Substitutions in a minibinder against a Pseudooceanicola metallohydrolase

A tryptophan, with its broad indole ring, lay in a loop bordering the binding site on the target, a D-Ala-D-Ala carboxypeptidase family metallohydrolase from Pseudooceanicola sp. The rest of the site was mostly helix and strand, and the binder was an 85-residue helical miniprotein. All structures were computed, and each substitution's effect was inferred from those predictions rather than measured.

Target sequence: MHCTRRCALNGLAFFRPSETQCKCGCGHDIDPRLLDRLNRLRYRCNFPLILHSGARCIKHNAAVGGAKASTHLAGLAADIRWPVAPWDRVKLLREAVELGFSGFGFYTTFLHLDIRHIQGRSDSAWTGV

Starting binder: MLRKLRKVLKPFHKAVKKGDYEKAYNIAKDEINKIDDENDDDDDEEVVFMLTLLIGLMVLVELAMDGEDGPARIKLALQLMKAFQ

Structure prediction before any mutation:
């Protein structure tokens, strides 16, 4: 019997396209390398990850005030709602660092995670509103 | 940024500069615990932001002590702190 997309092995599929695609409905979606890392992150955290944002097309990125060089444009970024409990936030951050995320944006209501090193960009951490 | 956050970040930054990552870790951990004890039901935006920053700094320094990518993790911690200067 074929395991569903929620299995913990190679068939990990914790995220539907509606969660990771551009919210404008154009169909632009995240890179498979990011999807793999998000699935592993979800598995290791063992609590739901709620995406505020995944891939963004150029039009949508401009509409939400995103930077012109945003990693969301390449499908290499996801904005994850902070879990409520402080120690779950610790777990999210620890697992993200260990899974090789390379961009960390600390926002009040969400954590921006990206794999910008795929584009040859330097590791970065910042804050925002 | 709050004056309270700067008061905690100053000794944290000093410890990181001296390479005393265990001290830096404990400074952040102790402050997180104080905030958690004092603010169970508080939706104060400044408190939530302070907590989030301290968690980030604590995690990065802790993982730097574990070794293999230590310098890169310290660079990230310093970048995060710089955003509040």
């Amino acid at each position: 019997m074929h395991c569903t997309r929620r299995c913990a092995l190679n068939g990990l599929a914790f995220f539907r396209p509606s969660e990771t695609q551009c919210k404008c409905g154009c169909g632009h979606d995240i890179d498979p390398r990011l999807l793999d890392r998000l699935n592993r992150l979800r598995y290791r955290c063992n609590f739901p990850l709620i995406l505020h944002s995944g891939a963004r097309c150029i039009k949508h990125n401009a509409a939400v005030g995103g930077a012109k060089a945003s990693t969301h444009l390449a499908g290499l970024a996801a904005d994850i709602r902070w879990p409520v409990a402080p120690w779950d936030r610790v777990k999210l951050l620890r697992e993200a660092v260990e899974l090789g995320f390379s961009g960390f944006g600390f926002y009040t209501t969400f954590l921006h995670l990206d794999i910008r090193h795929i584009q040859g960009r330097s590791d970065s951490a910042w804050t925002g509103v | 940024m709050l004056r309270k956050l700067r008061k905690v970040l100053k000794p944290f930054h000093k410890a990181v500069k001296k390479g005393d990552y265990e001290k830096a870790y404990n400074i952040a951990k102790d402050e997180i615990n104080k905030i958690d004890d004092e603010n169970d039901d508080d939706d104060d935006e400044e408190v939530v932001f302070m907590l989030t920053l301290l968690i980030g700094l604590m995690v990065l320094v802790e993982l730097a002590m574990d070794g293999e990518d230590g310098p890169a993790r310290i660079k990230l911690a310093l970048q995060l702190m710089k955003a509040f200067q």

The binder's third helix lay along the target's helix from Pro86 to Glu98 and reached that loop tryptophan, Trp82. Its fourth helix covered the target's strands at Phe104, Phe106 and Ser124 to Thr127. Each mutant was made from, and compared with, the best design so far, called the template.

N39H replaced a binder loop asparagine that had no steady contact with the target. Predicted affinity was essentially retained. The histidine made no steady contact either, which probably explained the indifference, and the template kept Asn39.

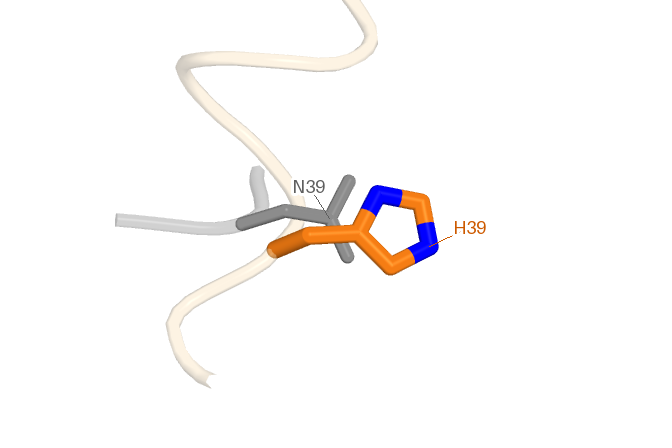
N39H, with no target residue near enough to draw; close-ups show the old side chain in gray, the new in orange and target residues in blue. These views use one predicted model apiece and draw its polar contacts as dashes; the description keeps to bonds found in a majority of the models.

L76D altered the binder's fourth helix, where Leu76 packed against the target's Phe104, Asp123, Ser124 and Ala125. So edited, the binder was predicted to bind far less strongly. No reliable pose emerged. Losing the leucine's hydrocarbon bulk was a likely cause, perhaps compounded by a negative charge near the target's Asp123. Leu76 stayed.

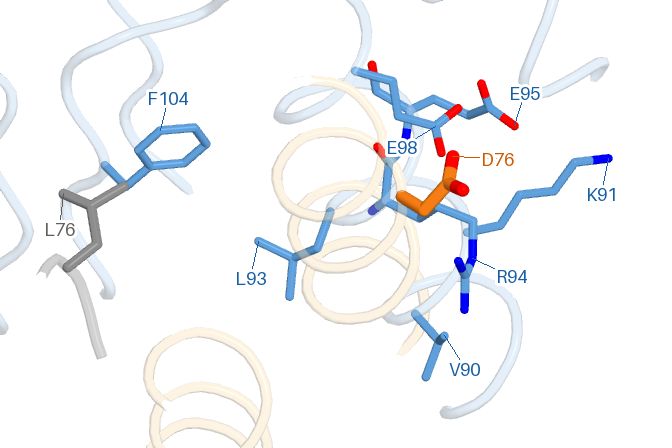
L76D laid onto the earlier design's pose, with target residues including Leu93, Arg94, Glu98 and Phe104.

L76A cut the same leucine, with its contacts on the target's strands, back to a methyl group. The computed verdict was strongly destabilizing for binding. Again the binder could not be placed with confidence. Since alanine carried no charge, lost packing alone seemed enough to do the damage, and the mutant was dropped.

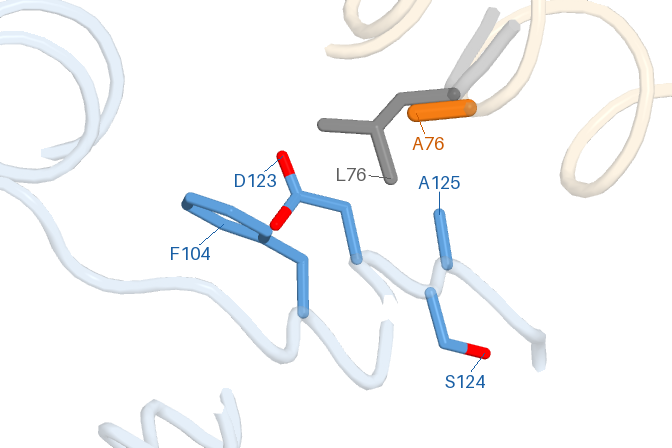
L76A beside the target's Phe104, Asp123, Ser124 and Ala125.

Q79F replaced the binder's Gln79, a fourth-helix residue hydrogen-bonded to the backbone of the target's Ala125. Predicted affinity stood far below the template's. The mutant had no dependable pose. A phenyl ring could not supply that hydrogen bond and may have left a polar backbone group without a partner, so Gln79 was kept.

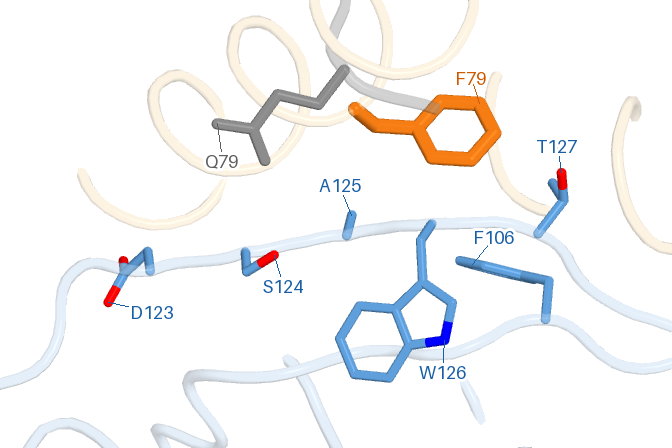
Q79F with the target's Phe106 and the stretch from Asp123 to Thr127.

L80A shortened the neighboring binder residue, Leu80, which rested on the target's Phe106. Relative to the template, modelled affinity was sharply lowered. The binding arrangement became uncertain, plausibly because alanine could not reproduce the leucine's close fit against the aromatic ring. The template was unchanged.

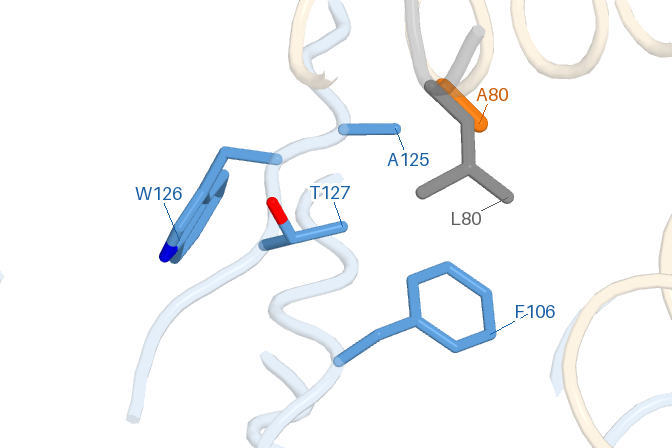
L80A near the target's Phe106, Ala125, Trp126 and Thr127.

T52N changed the binder's third helix, where Thr52 touched the target's Trp82 and hydrogen-bonded to its Arg89. With this substitution, the binder was expected to bind more tightly. Asn52 preserved both interactions and added a hydrogen bond to the backbone of the target's Thr108. Elsewhere, the binder's Val48 settled against Thr108 and its Leu80 against the target's Trp126. An amide reaches farther than a threonine hydroxyl and can both donate and accept hydrogen bonds, which probably let it link the target's helix and loop. This mutant became the template.

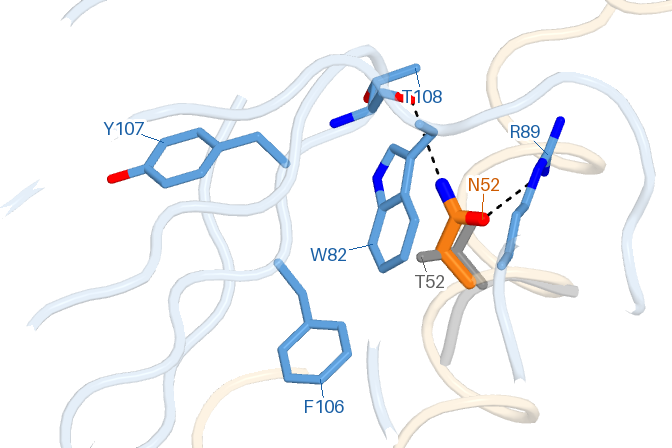
T52N among the target's Trp82, Arg89, Phe106, Tyr107 and Thr108.

Q79E swapped the amide of the binder's Gln79, hydrogen-bonded to the target's Ala125 backbone, for a carboxylate. Computed affinity remained about that of the template. Glu79 also bonded to that backbone, suggesting that a long side chain with a hydrogen-bond acceptor sufficed, whether charged or neutral. With no clear gain, Gln79 stayed.

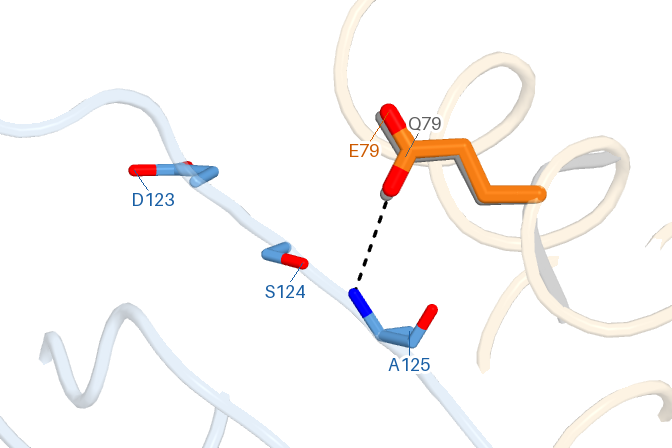
Q79E beside the target's Asp123, Ser124 and Ala125.

F49M replaced Phe49 of the binder's third helix, which leaned on the target's Thr127. The edited binder was predicted to bind more strongly. Met49 kept Thr127 and also reached the target's Phe106, Tyr107 and Thr108. The binder's Asn52 gained a hydrogen bond to the backbone of Tyr107 and its Phe84 met Thr127, although its Ile55 left the target's Pro86. The flexible methionine probably fitted between strand and loop better than a rigid ring had. F49M joined T52N in the template.

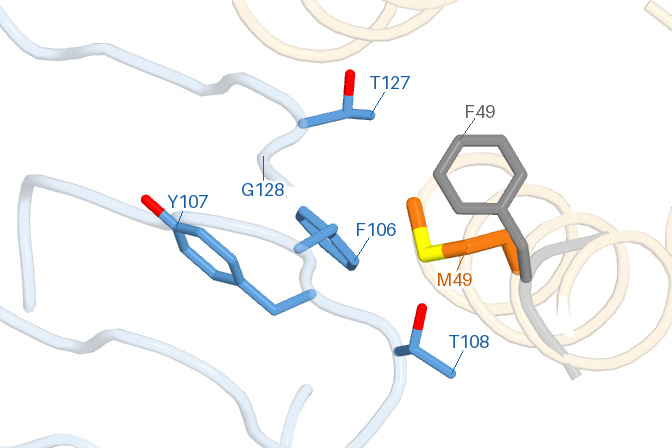
F49M with the target's Phe106, Tyr107, Thr108, Thr127 and Gly128.

A72T enlarged the binder's Ala72, a fourth-helix residue without steady target contact. The predicted verdict was neutral for binding. Thr72 touched the target's Asp123, while the binder's Phe84 lost the target's Thr127. These changes may have offset each other or both mattered little, and the substitution was not adopted.

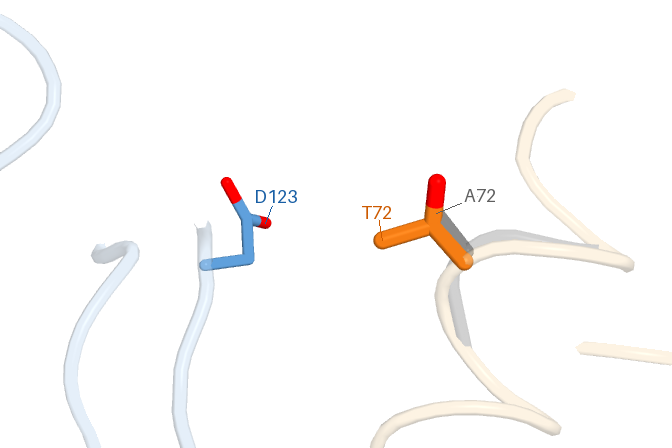
A72T next to the target's Asp123.

G56D gave a side chain to Gly56 in the binder's third helix, which only grazed the target's Leu93 and Phe106. Expected affinity fell far below that of the template. No trustworthy pose was found. The glycine's light contact probably concealed a tight space, where aspartate would both crowd the helix and bury a charge against nonpolar residues. Gly56 was retained.

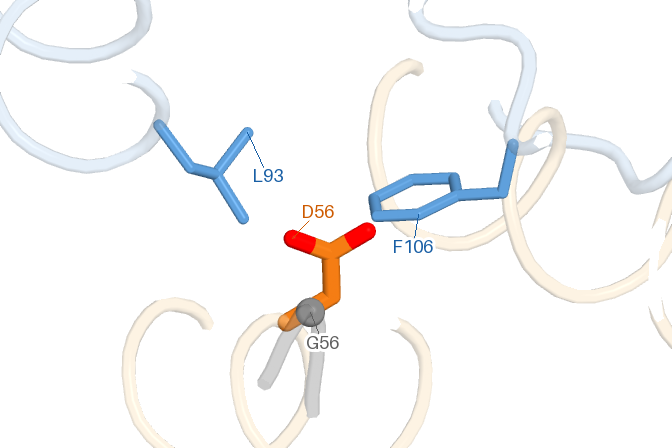
G56D laid onto the earlier design's pose, with the target's Leu93 and Phe106.

P71A replaced a proline in the binder's fourth helix that did not steadily touch the target. Modelled affinity was neither appreciably raised nor lowered. Ala71 likewise stayed clear, and the proline's backbone constraint seemed unnecessary for the interface. The template kept Pro71.

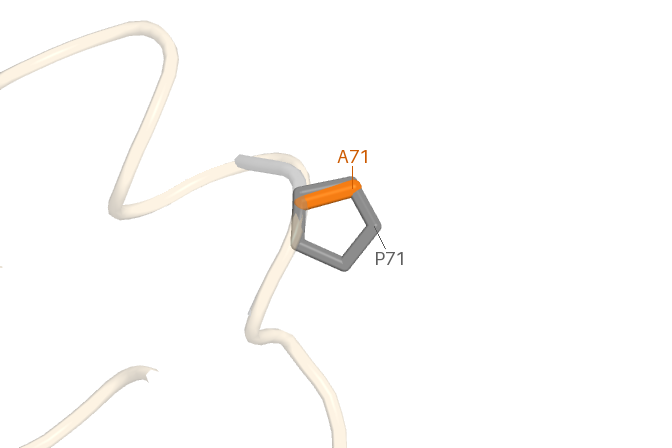
P71A, with no target residue close enough to be drawn.

L80M returned to the binder's Leu80, which now packed on the target's Phe106 and Trp126. The mutant was expected to bind far less tightly. Met80 held Phe106 but traded Trp126 for the target's Ala125, and the binder's Ile55 regained the target's Pro86. These modest shifts did not fully explain so large a loss. Taken with L80A, the result suggested a need for leucine's branched shape as well as its hydrophobicity, and Leu80 stayed.

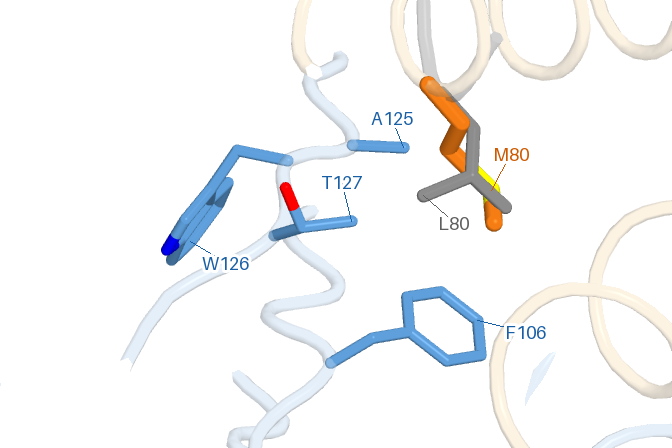
L80M against the target's Phe106, Ala125, Trp126 and Thr127.

H13D put an acid in the binder's first helix, where His13 had no lasting target contact. Predicted affinity held at roughly the template's level. Asp13 also lay off the interface, presumably too remote for its charge to matter, and it was not carried forward.

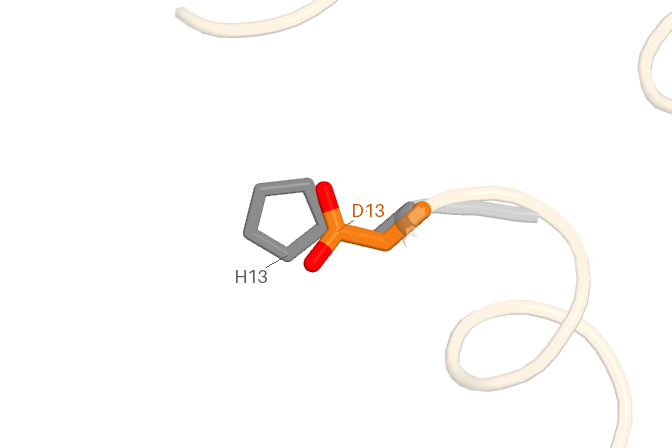
H13D, with no target residue within drawing distance.

Q79V exchanged the binder's Gln79, partner of the target's Ala125 backbone, for a short branched residue. This binder was predicted to bind much less strongly. Val79 touched Ala125 without a hydrogen bond. The binder's Lys75 met the target's Asp123, but its Leu76 lost Asp123 and Ser124, and its Arg73 lost the target's Val97. Glutamine and glutamate had both served where phenylalanine and valine had not, so the hydrogen bond probably helped seat the fourth helix. The mutant was set aside.

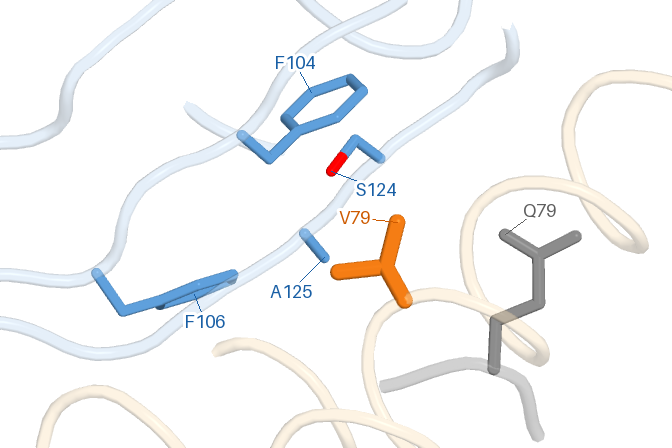
Q79V with the old binder laid onto the new pose, near the target's Phe104, Phe106, Ser124 and Ala125.

L76V trimmed the binder's Leu76, which spanned the target's Phe104 and Asp123 to Ala125. The computed verdict was destabilizing for binding. Val76 retained Asp123 and Ala125 but no longer reached Phe104 or Ser124, while the binder's Leu80 picked up Ala125. Valine apparently supplied only part of the packing that alanine and aspartate had forfeited. Leu76 remained in the template.

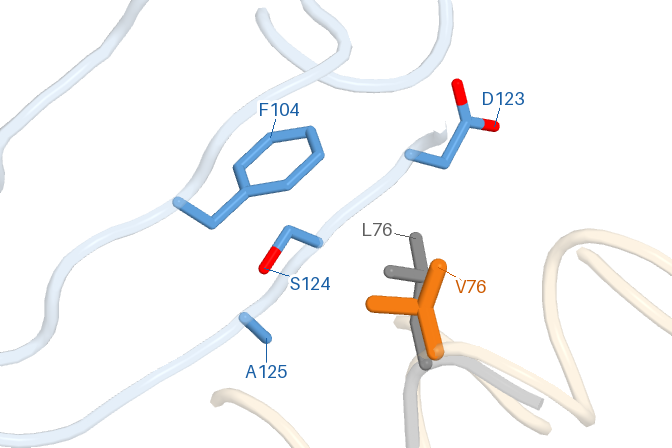
L76V facing the target's Phe104, Asp123, Ser124 and Ala125.

V48F enlarged Val48 of the binder's third helix, which lay against the target's Thr108. Predicted affinity stood about level with the template's. Phe48 packed on the target's Trp82 and Arg89 instead, and the binder's Ile55 recovered the target's Pro86. However, the binder's Asn52 lost its hydrogen bonds to the target's Tyr107 and Thr108 backbone, and its Leu80 lost the target's Trp126. New packing seemed to balance these losses, and Val48 was kept.

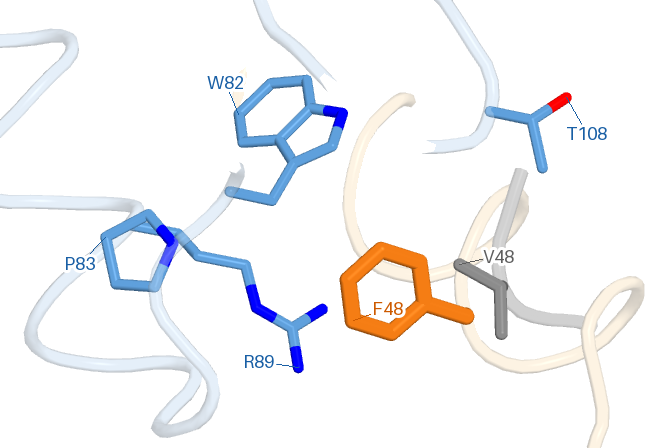
V48F among the target's Trp82, Pro83, Arg89 and Thr108.

N33K altered the binder's second helix, where Asn33 just brushed the target's Trp87. Relative to the template, computed affinity hardly moved. Lys33 made no steady contact, and the binder's Ile32 touched Trp87 instead. This edge of the interface probably contributed little either way, and the template was unchanged.

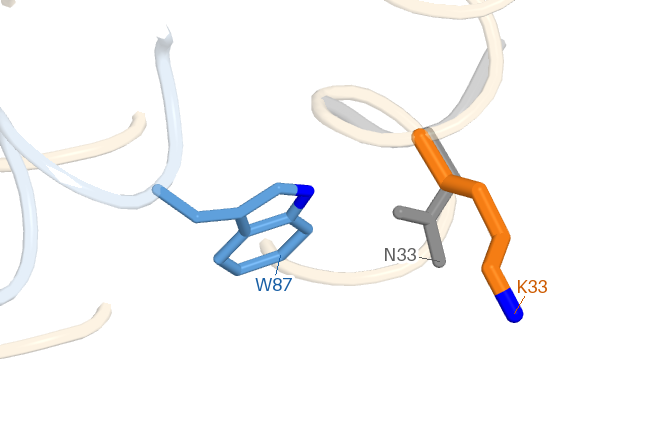
N33K near the target's Trp87.

E45D shortened Glu45 in the binder's third helix, which rested against the target's Thr108. The mutant was expected to bind about as tightly. Asp45 kept both the contact and the charge, so the extra methylene appeared dispensable. Glu45 stayed.

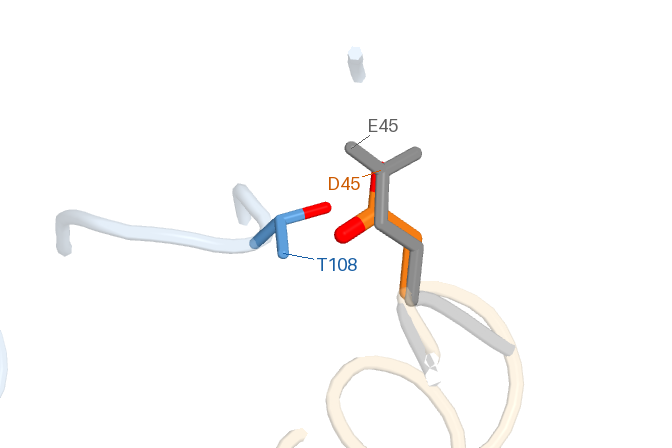
E45D beside the target's Thr108.

The best design carried T52N and F49M. Its modelled interface was confident, and it was predicted to bind far better than the starting binder.

Final binder: MLRKLRKVLKPFHKAVKKGDYEKAYNIAKDEINKIDDENDDDDDEEVVMMLNLLIGLMVLVELAMDGEDGPARIKLALQLMKAFQ

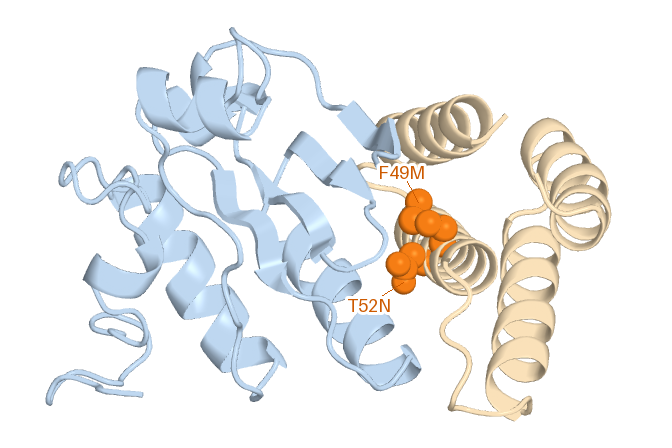
The final complex, with the target in pale blue, the binder in pale orange and the substituted side chains, Met49 and Asn52, as orange spheres.

The predictions favored a binder that gripped the target's strands with its fourth helix. That called for leucine at binder position 76 against the target's Phe104, leucine at 80 against the target's Phe106 and Trp126, and glutamine or glutamate at 79 to bond with the target's Ala125 backbone. On the third helix, they favored a flexible methionine at 49 and an asparagine at 52 linking the target's Arg89 to its Tyr107 and Thr108 backbone. The binder's Ile55, Met58, Val59 and Leu63 covered the target's helix, and its Glu62 formed a salt bridge with the target's Arg94, though none of these was varied.

The predictions argued against smaller or acidic residues at binder position 76, alanine or methionine at 80, nonpolar residues at 79, and aspartate in place of Gly56, where the target probably left little room. The substitutions tried at binder positions 13, 33, 39, 45, 48, 71 and 72 made little predicted difference.